The target was a flavin reductase family protein: MDSPSRRPDRTISAMPQHTPPAPVVNDPATTPSALRRHLARWPTGVAVVTTVVDGRPVGKTINSFHSTSLQPPLVGWCVDHGSSQLDDWLAADGFVVHVLSADQIPLATHFANRSADRFAGIEWTAGLDGMPLLVADVPLRLECRVRHRLPVGDHTYLVGQVVDLTAGPAIPLVLQR

The starting design was a 63-residue minibinder: ERILTISRAVFEQLKALLDSDDYDPDDDDGFGFELFFSESDGTWYLDIYSEFGSERIRVRVED

Modelled complex:
């Protein structure tokens, strides 16, 4: 995977700072696998996001959830362009974020399974716009309407406005290396 | 050292899911889970492969 790297143009610091002289070259430290390995040092939660598209429930496990704004109340996450659900998320008008606790790892596992029916055996009720609200006492649940979609590299960034919020006492699961 | 503390019931549910013939972790969403027992230290571990990282966490099961 790692190609021989050319020296980054950053090594020519005497050049004017607003003149990028060359395209970014491959650096072994920034290959996708190397970057993914080191990004694990940044602590994240784990969440399941759900939506409904053409009457079908859709759901996936993520760790890219983050806050973006308090006023308006905006949150975001990213869908991988390689995801089998990409077209569904590009069509979605909203999403529900379920931040998970350690006791809810089975739920995270279920929605990370490639199985064709991720909702088999999963109890849920219809929330905002018919989107699935998973029946679980989660630390945080946010019902959102999509406000922005932005393709960024190999992901599309989805930003939603929070229109309903439910919080509970459970402690969120934290991933960190 | 980080420890994932879960009830026996949650541990058994997780193990059943991961041991199922239907479990097929797929990196199209970048998430996968593996549960294994380390003979060398007598401890359960959970490997979590996420879209932007991976980790191994020691599991403590509470009865």
């Amino acid at each position: 995977m790692d190609s021989p790297s050319r020296r980054p143009d950053r090594t020519i610091s005497a050049m004017p700072q607003h003149t990028p002289p060359a395209p970014v070259v491959n650096d072994p430290a920034t290959t996708p696998s190397a970057l993914r390995r080191h990004l694990a040092r940044w602590p994240t939660g784990v969440a399941v996001v759900t939506t409904v598209v053409d009457g079908r429930p859709v759901g996936k496990t993520i760790n890219s959830f983050h806050s973006t704004s308090l006023q308006p109340p905006l949150v975001g996450w990213c869908v991988d362009h390689g995801s089998s659900q990409l077209d569904d998320w590009l069509a979605a008008d909203g999403f529900v974020v379920h931040v998970l606790s350690a006791d809810q790892i089975p739920l995270a596992t279920h929605f990370a399974n490639r199985s064709a029916d991720r909702f088999a055996g999963i109890e849920w009720t219809a929330g905002l716009d018919g989107m699935p609200l998973l029946v679980a006492d989660v630390p945080l649940r946010l019902e959102c309407r999509v406000r922005h979609r932005l393709p960024v590299g190999d992901h599309t960034y989805l930003v939603g406005q929070v229109v309903d919020l439910t919080a509970g006492p459970a402690i969120p699961l934290v991933l960190q290396r | 050292e980080r420890i994932l503390t879960i009830s026996r019931a949650v541990f058994e549910q997780l193990k059943a899911l991961l041991d199922s013939d239907d479990y097929d972790p797929d990196d199209d969403d970048g998430f996968g889970f593996e549960l294994f027992f380390s003979e060398s230290d007598g401890t359960w571990y959970l490997d979590i492969y996420s879209e932007f990282g991976s980790e191994r966490i020691r599991v403590r099961v509470e009865d």

Let's begin with the site. The binder's helix and F33 lay against a target helix bearing I105, P106 and T109. From one binder loop, D29 reached the target's positively charged K60 and R118, while F31 nestled among target V46, T61, I62 and N63. Another loop set F52 against target L39 and H155, and the binder's last strand met the target's tail at L175 and Q176. All the complexes here were modeled, and the outcomes were predicted from them rather than measured. Each design was made from the best one so far, which we'll call the template.

## Design 1: Y49E and F52H

Y49E with F52H was predicted to leave binding about the same. E49 gained a salt bridge to target R36. H52 kept target L39 but traded packing against S64 and H155 for hydrogen bonds to A40 and N63. Gains and losses may have canceled, and neither edit was kept.

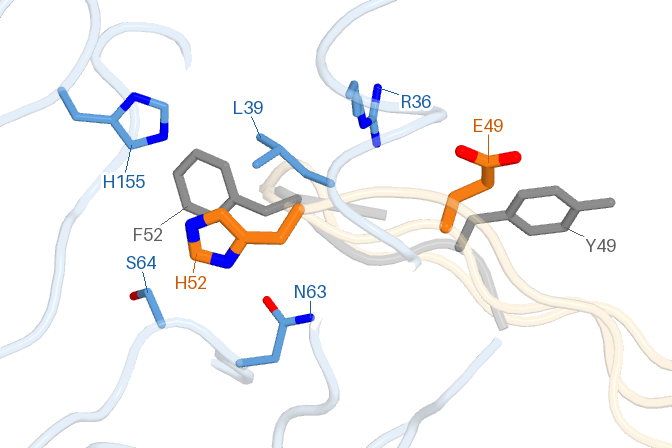
Y49E and F52H near target R36, L39 and N63, with old side chains gray, new ones orange and target residues blue. Dashes in these pictures mark polar contacts in a single prediction; the text goes by what most predictions agree on, which may be fewer bonds.

## Design 2: V10A and Q13E

Together, V10A and Q13E were predicted to improve binding. The smaller A10 still touched target D103 but left P106, which E13 continued to cover. Binder S7 gained a hydrogen bond to D103, and binder L17 reached target H110, so perhaps the helix settled more comfortably. Both edits entered the template.

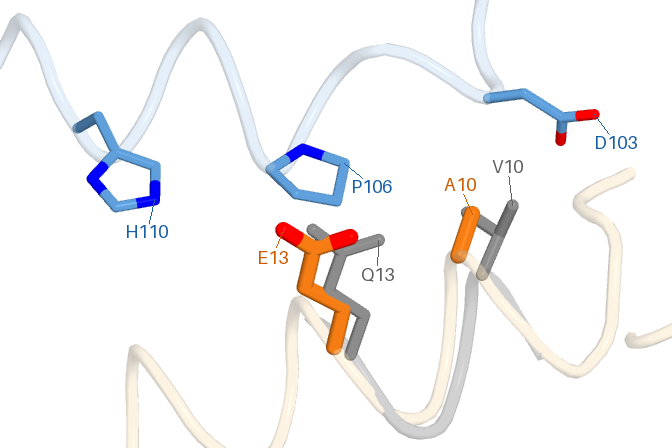
V10A and Q13E beside target D103, P106 and H110.

## Design 3: D29F and F31H

D29F plus F31H was predicted to impair binding severely. D29 had formed salt bridges with target K60 and R118 and a hydrogen bond with S83, bonds that a phenylalanine side chain cannot make. The variant could not be placed reliably, leaving each edit's share unknown, and it was dropped.

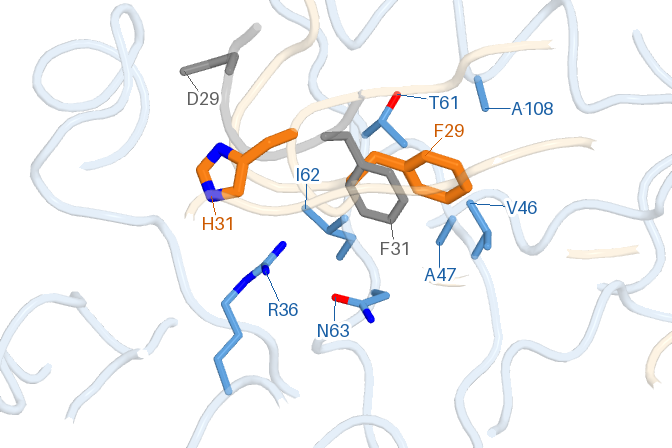
D29F and F31H laid onto the template's pose, near target V46, T61, I62 and N63.

## Design 4: E51R

The charge reversal E51R impaired predicted binding. You might have expected otherwise, since E51 sat near the target's negative D80. But arginine made no bridge to D80, and it lost a salt bridge to target K60 and a hydrogen bond to H155. Those losses probably mattered, and glutamate stayed.

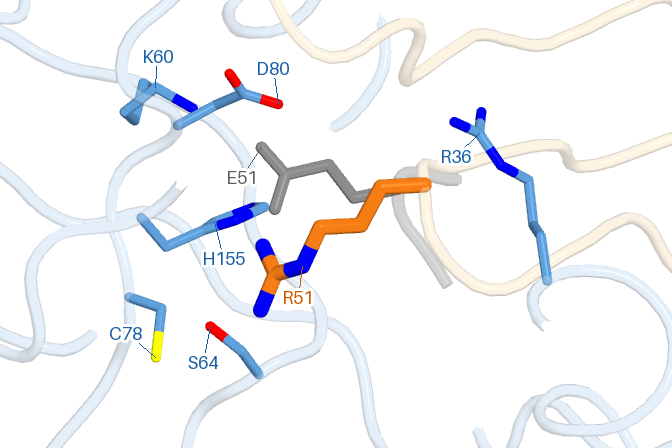
E51R among target R36, K60, D80 and H155.

## Design 5: F31Y

F31Y was predicted to impair binding greatly. One added hydroxyl left the binder without a trustworthy placement. Phenylalanine had packed against target V46, T61, I62 and N63, which suggested a snug niche ill suited to a polar tip. The template kept F31.

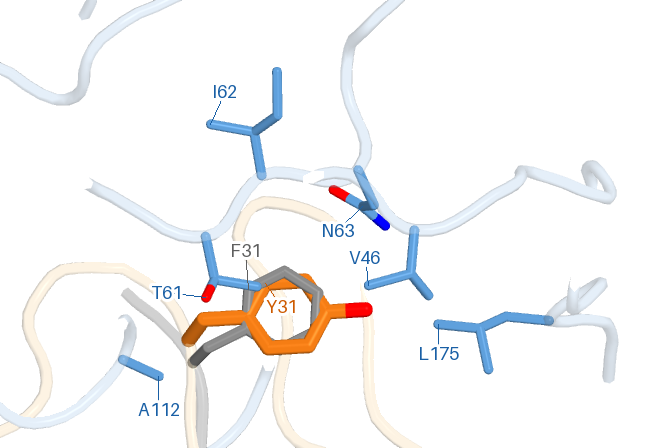
F31Y beside target V46, T61, I62 and N63.

## Design 6: S50A

With S50A, binding was predicted to improve. This loop residue exchanged its hydrogen bond to target N63 for packing, while the backbone of binder F52 picked up a bond to N63. Binder G30 also bonded to target R36. Removing the hydroxyl may have freed N63 for a better partner, and A50 was carried forward.

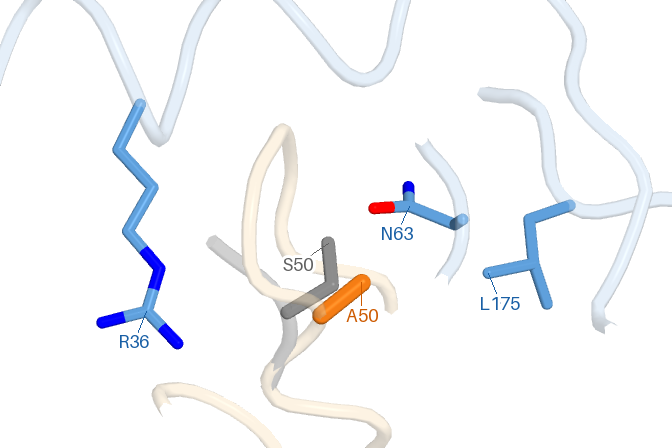
S50A with target R36, N63 and L175.

## Design 7: F31M and F52Q

The pair F31M and F52Q was predicted to impair binding. M31 retained the same target neighbors, but Q52 lost L39, S64, H155 and N63, making only a backbone bond to target A40. That pointed toward the missing ring at 52, though methionine could have contributed. Neither was retained.

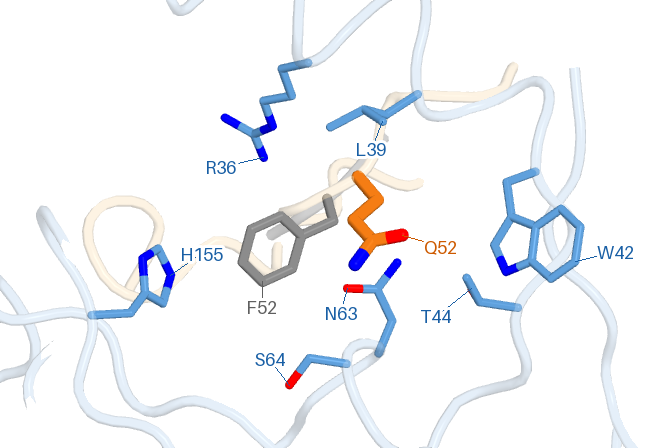
F52Q near target L39, N63, S64 and H155.

## Design 8: E51D

E51D left predicted binding essentially unchanged. The shorter acid still hydrogen-bonded to target H155 and still sat near D80, so it apparently did much the same job. The template stood.

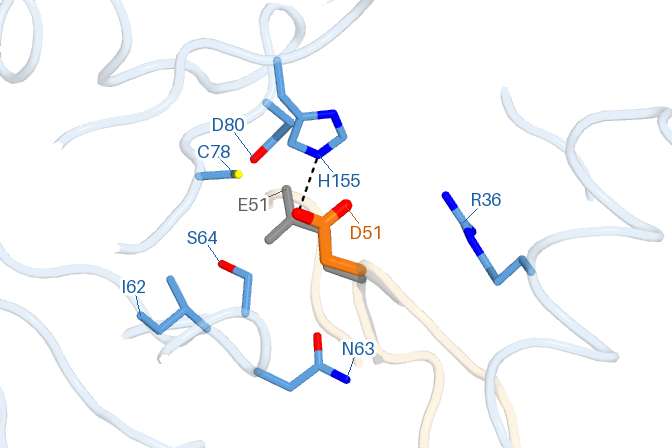
E51D beside target R36, D80 and H155.

## Design 9: E55S and I57F

On the last strand, E55S and I57F were predicted to improve binding. I57 had lacked a consistent partner, whereas F57 rested on target L175. S55 also touched L175 and preserved the hydrogen bond to target Q176's backbone. Covering that hydrophobic leucine plausibly helped, and both edits joined the template.

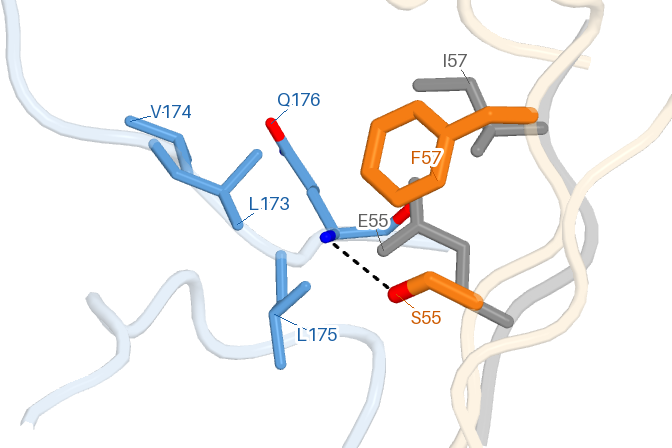
E55S and I57F along target L173, V174, L175 and Q176.

## Design 10: L17I and D28K

Combining L17I with D28K improved predicted binding. In the helix, I17 kept target P106 but lost H110, while loop position 28 only grazed the target before and after. Some polar bonds disappeared elsewhere, so the contacts did not explain the gain. This design became the template.

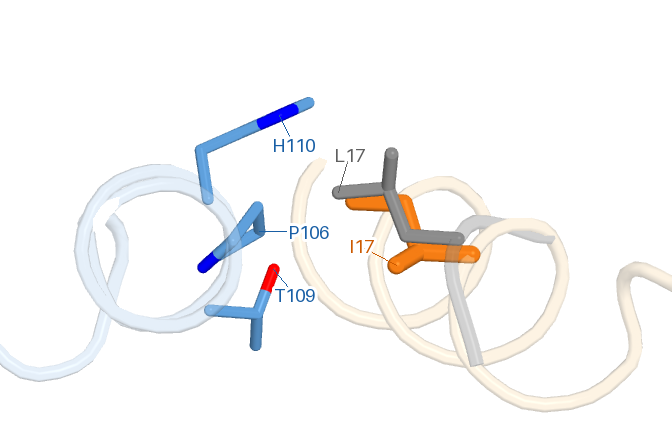
L17I near target P106, T109 and H110.

## Design 11: D29L and G30K

D29L and G30K were predicted to impair binding sharply, and no dependable pose emerged. Leucine could not replace aspartate's bridges to target K60 and R118. Lysine may also have constrained the loop or repelled K60. Both edits were discarded.

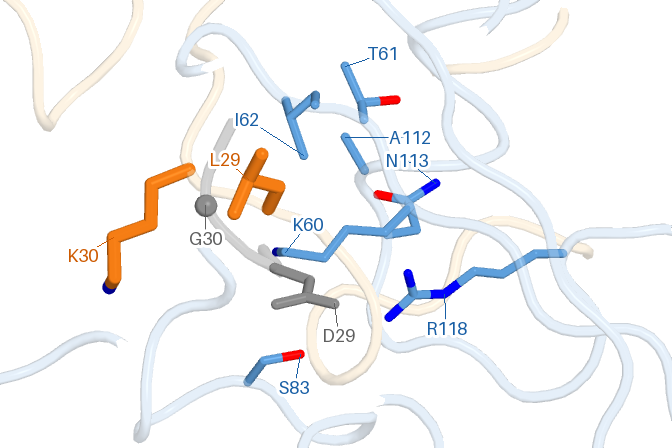
D29L and G30K laid onto the template's pose, near target K60, S83 and R118.

## Design 12: R2Q and D29H

R2Q with D29H was predicted to impair binding. Near the binder's start, Q2 stayed against target Q176 but lost the hydrogen bond to R177. H29 merely brushed target G82, giving up the network around K60, S83 and R118. That looked like the greater loss, and the template was unchanged.

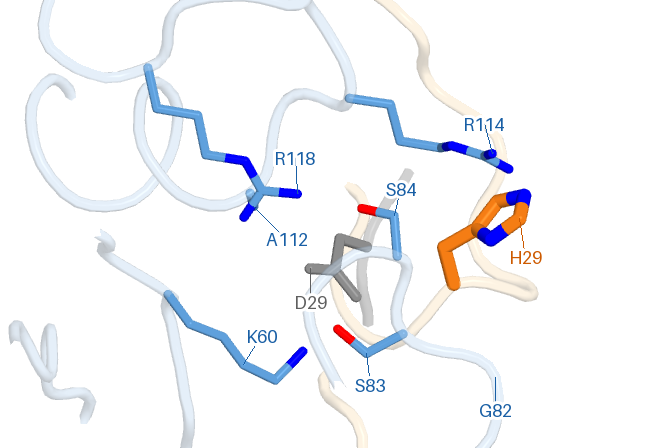
D29H with target K60, G82, S83 and R118.

## Design 13: R2I and L14P

R2I and L14P heavily impaired predicted binding. I2 lost the bond to target R177. P14 still touched target I105, but binder F33 lost I105 and binder I17 left target P106. Proline may have distorted the binder's helix, although it was not tested alone. The pair was set aside.

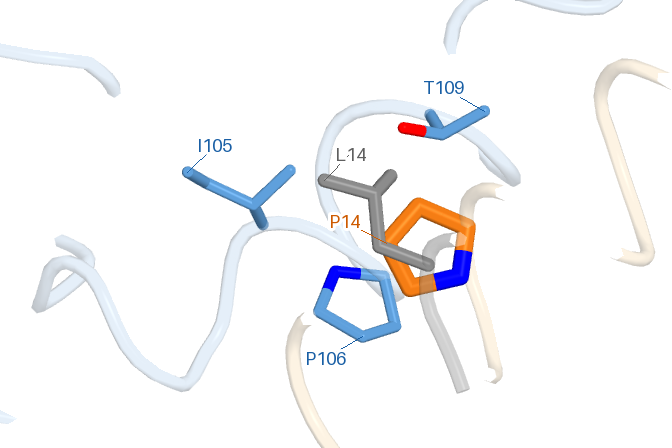
L14P beside target I105, P106 and T109.

## Design 14: L14Y and D29N

For L14Y with D29N, the prediction was greatly impaired binding. Y14 kept target I105 and added T109, but N29 lost aspartate's network and only skimmed target R36 and D80. Asparagine is nearly the same shape, so the missing charge was a likely cause. Neither edit advanced.

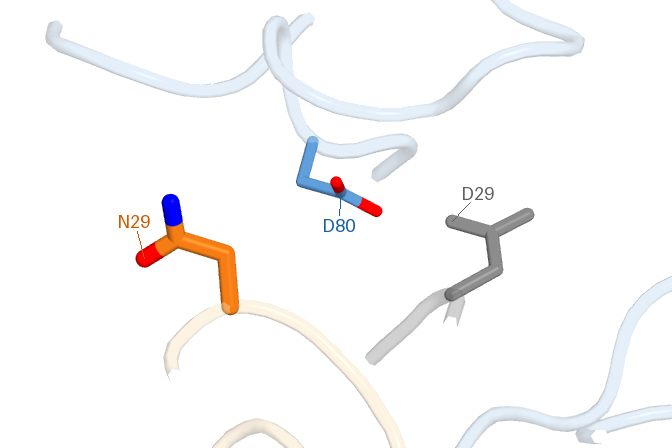
D29N near target D80, with the old binder laid onto the new pose.

## Design 15: F33M

F33M, on the second strand, was predicted to impair binding. Methionine held target I105 and T109 but lost A108. Binder F31 also slipped from target I62 and N63, and binder L46 from I105. The rigid ring may have braced its neighbors, and it stayed.

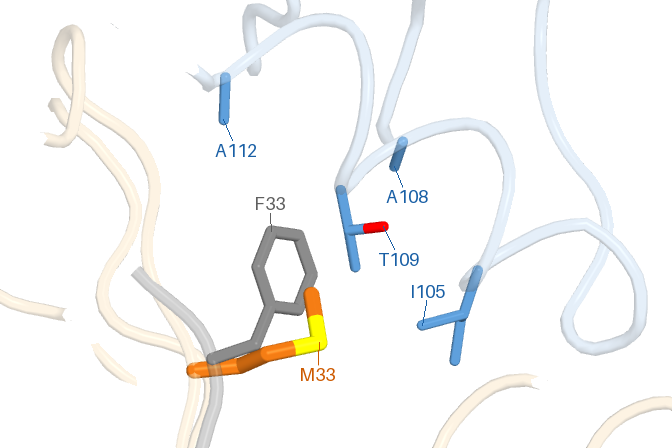
F33M against target I105, A108, T109 and A112.

## Design 16: E34R and F52G

Predicted binding was impaired by E34R with F52G. Strand position 34 had no lasting target contact either way. Glycine bonded to target A40's backbone but had no side chain to cover L39, S64 and H155, probably the main cost. Both edits were dropped.

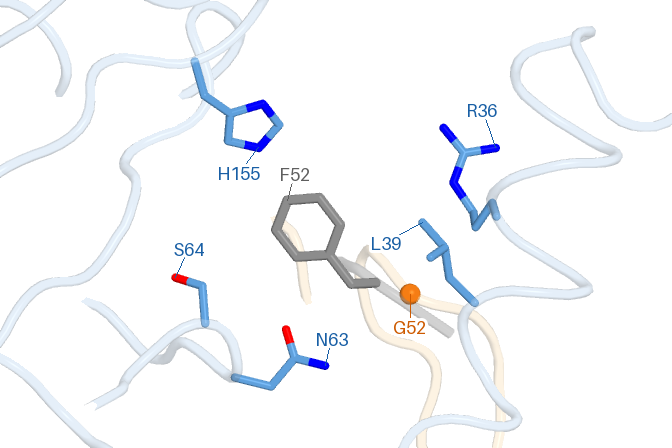
F52G near target L39, S64 and H155.

## Design 17: I6M and E51D

I6M with E51D was predicted to make little difference to binding. On the first strand, M6 remained at the fringe near target A102 and D103. D51 again preserved the hydrogen bond to target H155, consistent with its earlier result. The template held.

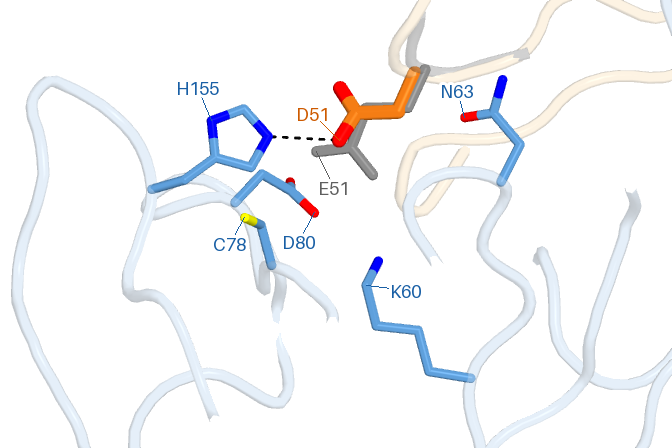
E51D among target K60, D80 and H155.

## Design 18: F31Y and E51Q

F31Y and E51Q together were predicted to impair binding severely. Y31 gained hydrogen bonds to target N63 but lost V46. Q51 lay against target D80 and H155, without its bond to H155. Tyrosine alone had already been very costly, and neutralizing position 51 did not rescue it. Neither edit was kept.

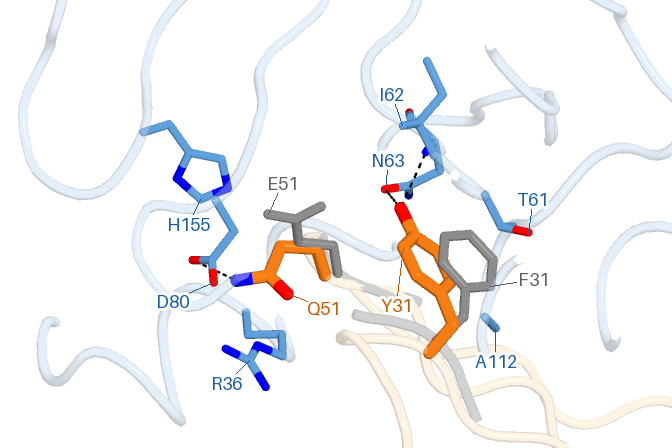
F31Y and E51Q with target I62, N63, D80 and H155.

## What this target wants

The best was design 10, which carried V10A, Q13E, L17I, D28K, S50A, E55S and I57F and was predicted to improve binding greatly over the start.

Its sequence was: ERILTISRAAFEELKAILDSDDYDPDDKDGFGFELFFSESDGTWYLDIYAEFGSSRFRVRVED

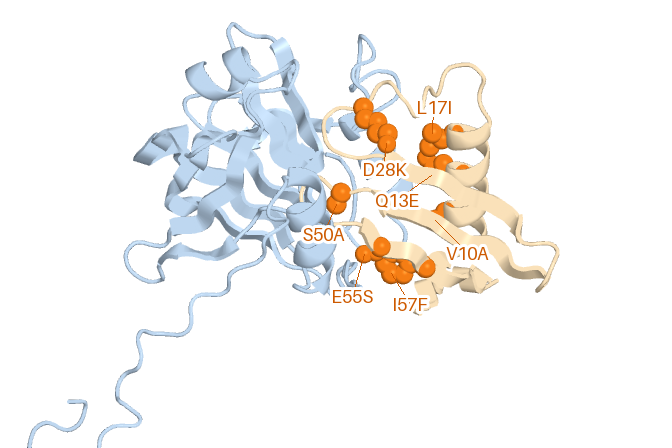
The final complex, with the target pale blue, the binder pale orange and side chains changed from the start as orange spheres.

So what should you take away? The predictions favored preserving the binder's anchors: aspartate at 29 for target K60 and R118, phenylalanine at 31 for the niche by target V46, and phenylalanine at 33 against the target helix. They also favored an acid of either length at 51 and a ring at 52, though the evidence at 29 and 52 came only from paired edits.

Predicted gains came around those anchors, from alanine at 50 against target N63, from serine at 55 with phenylalanine at 57 over target L175, and from pairs involving modest helix edits. The predictions argued against removing the charge at 29, reversing it at 51, adding a hydroxyl at 31, giving up the rings at 33 or 52, and, less certainly, putting proline in the binder's helix.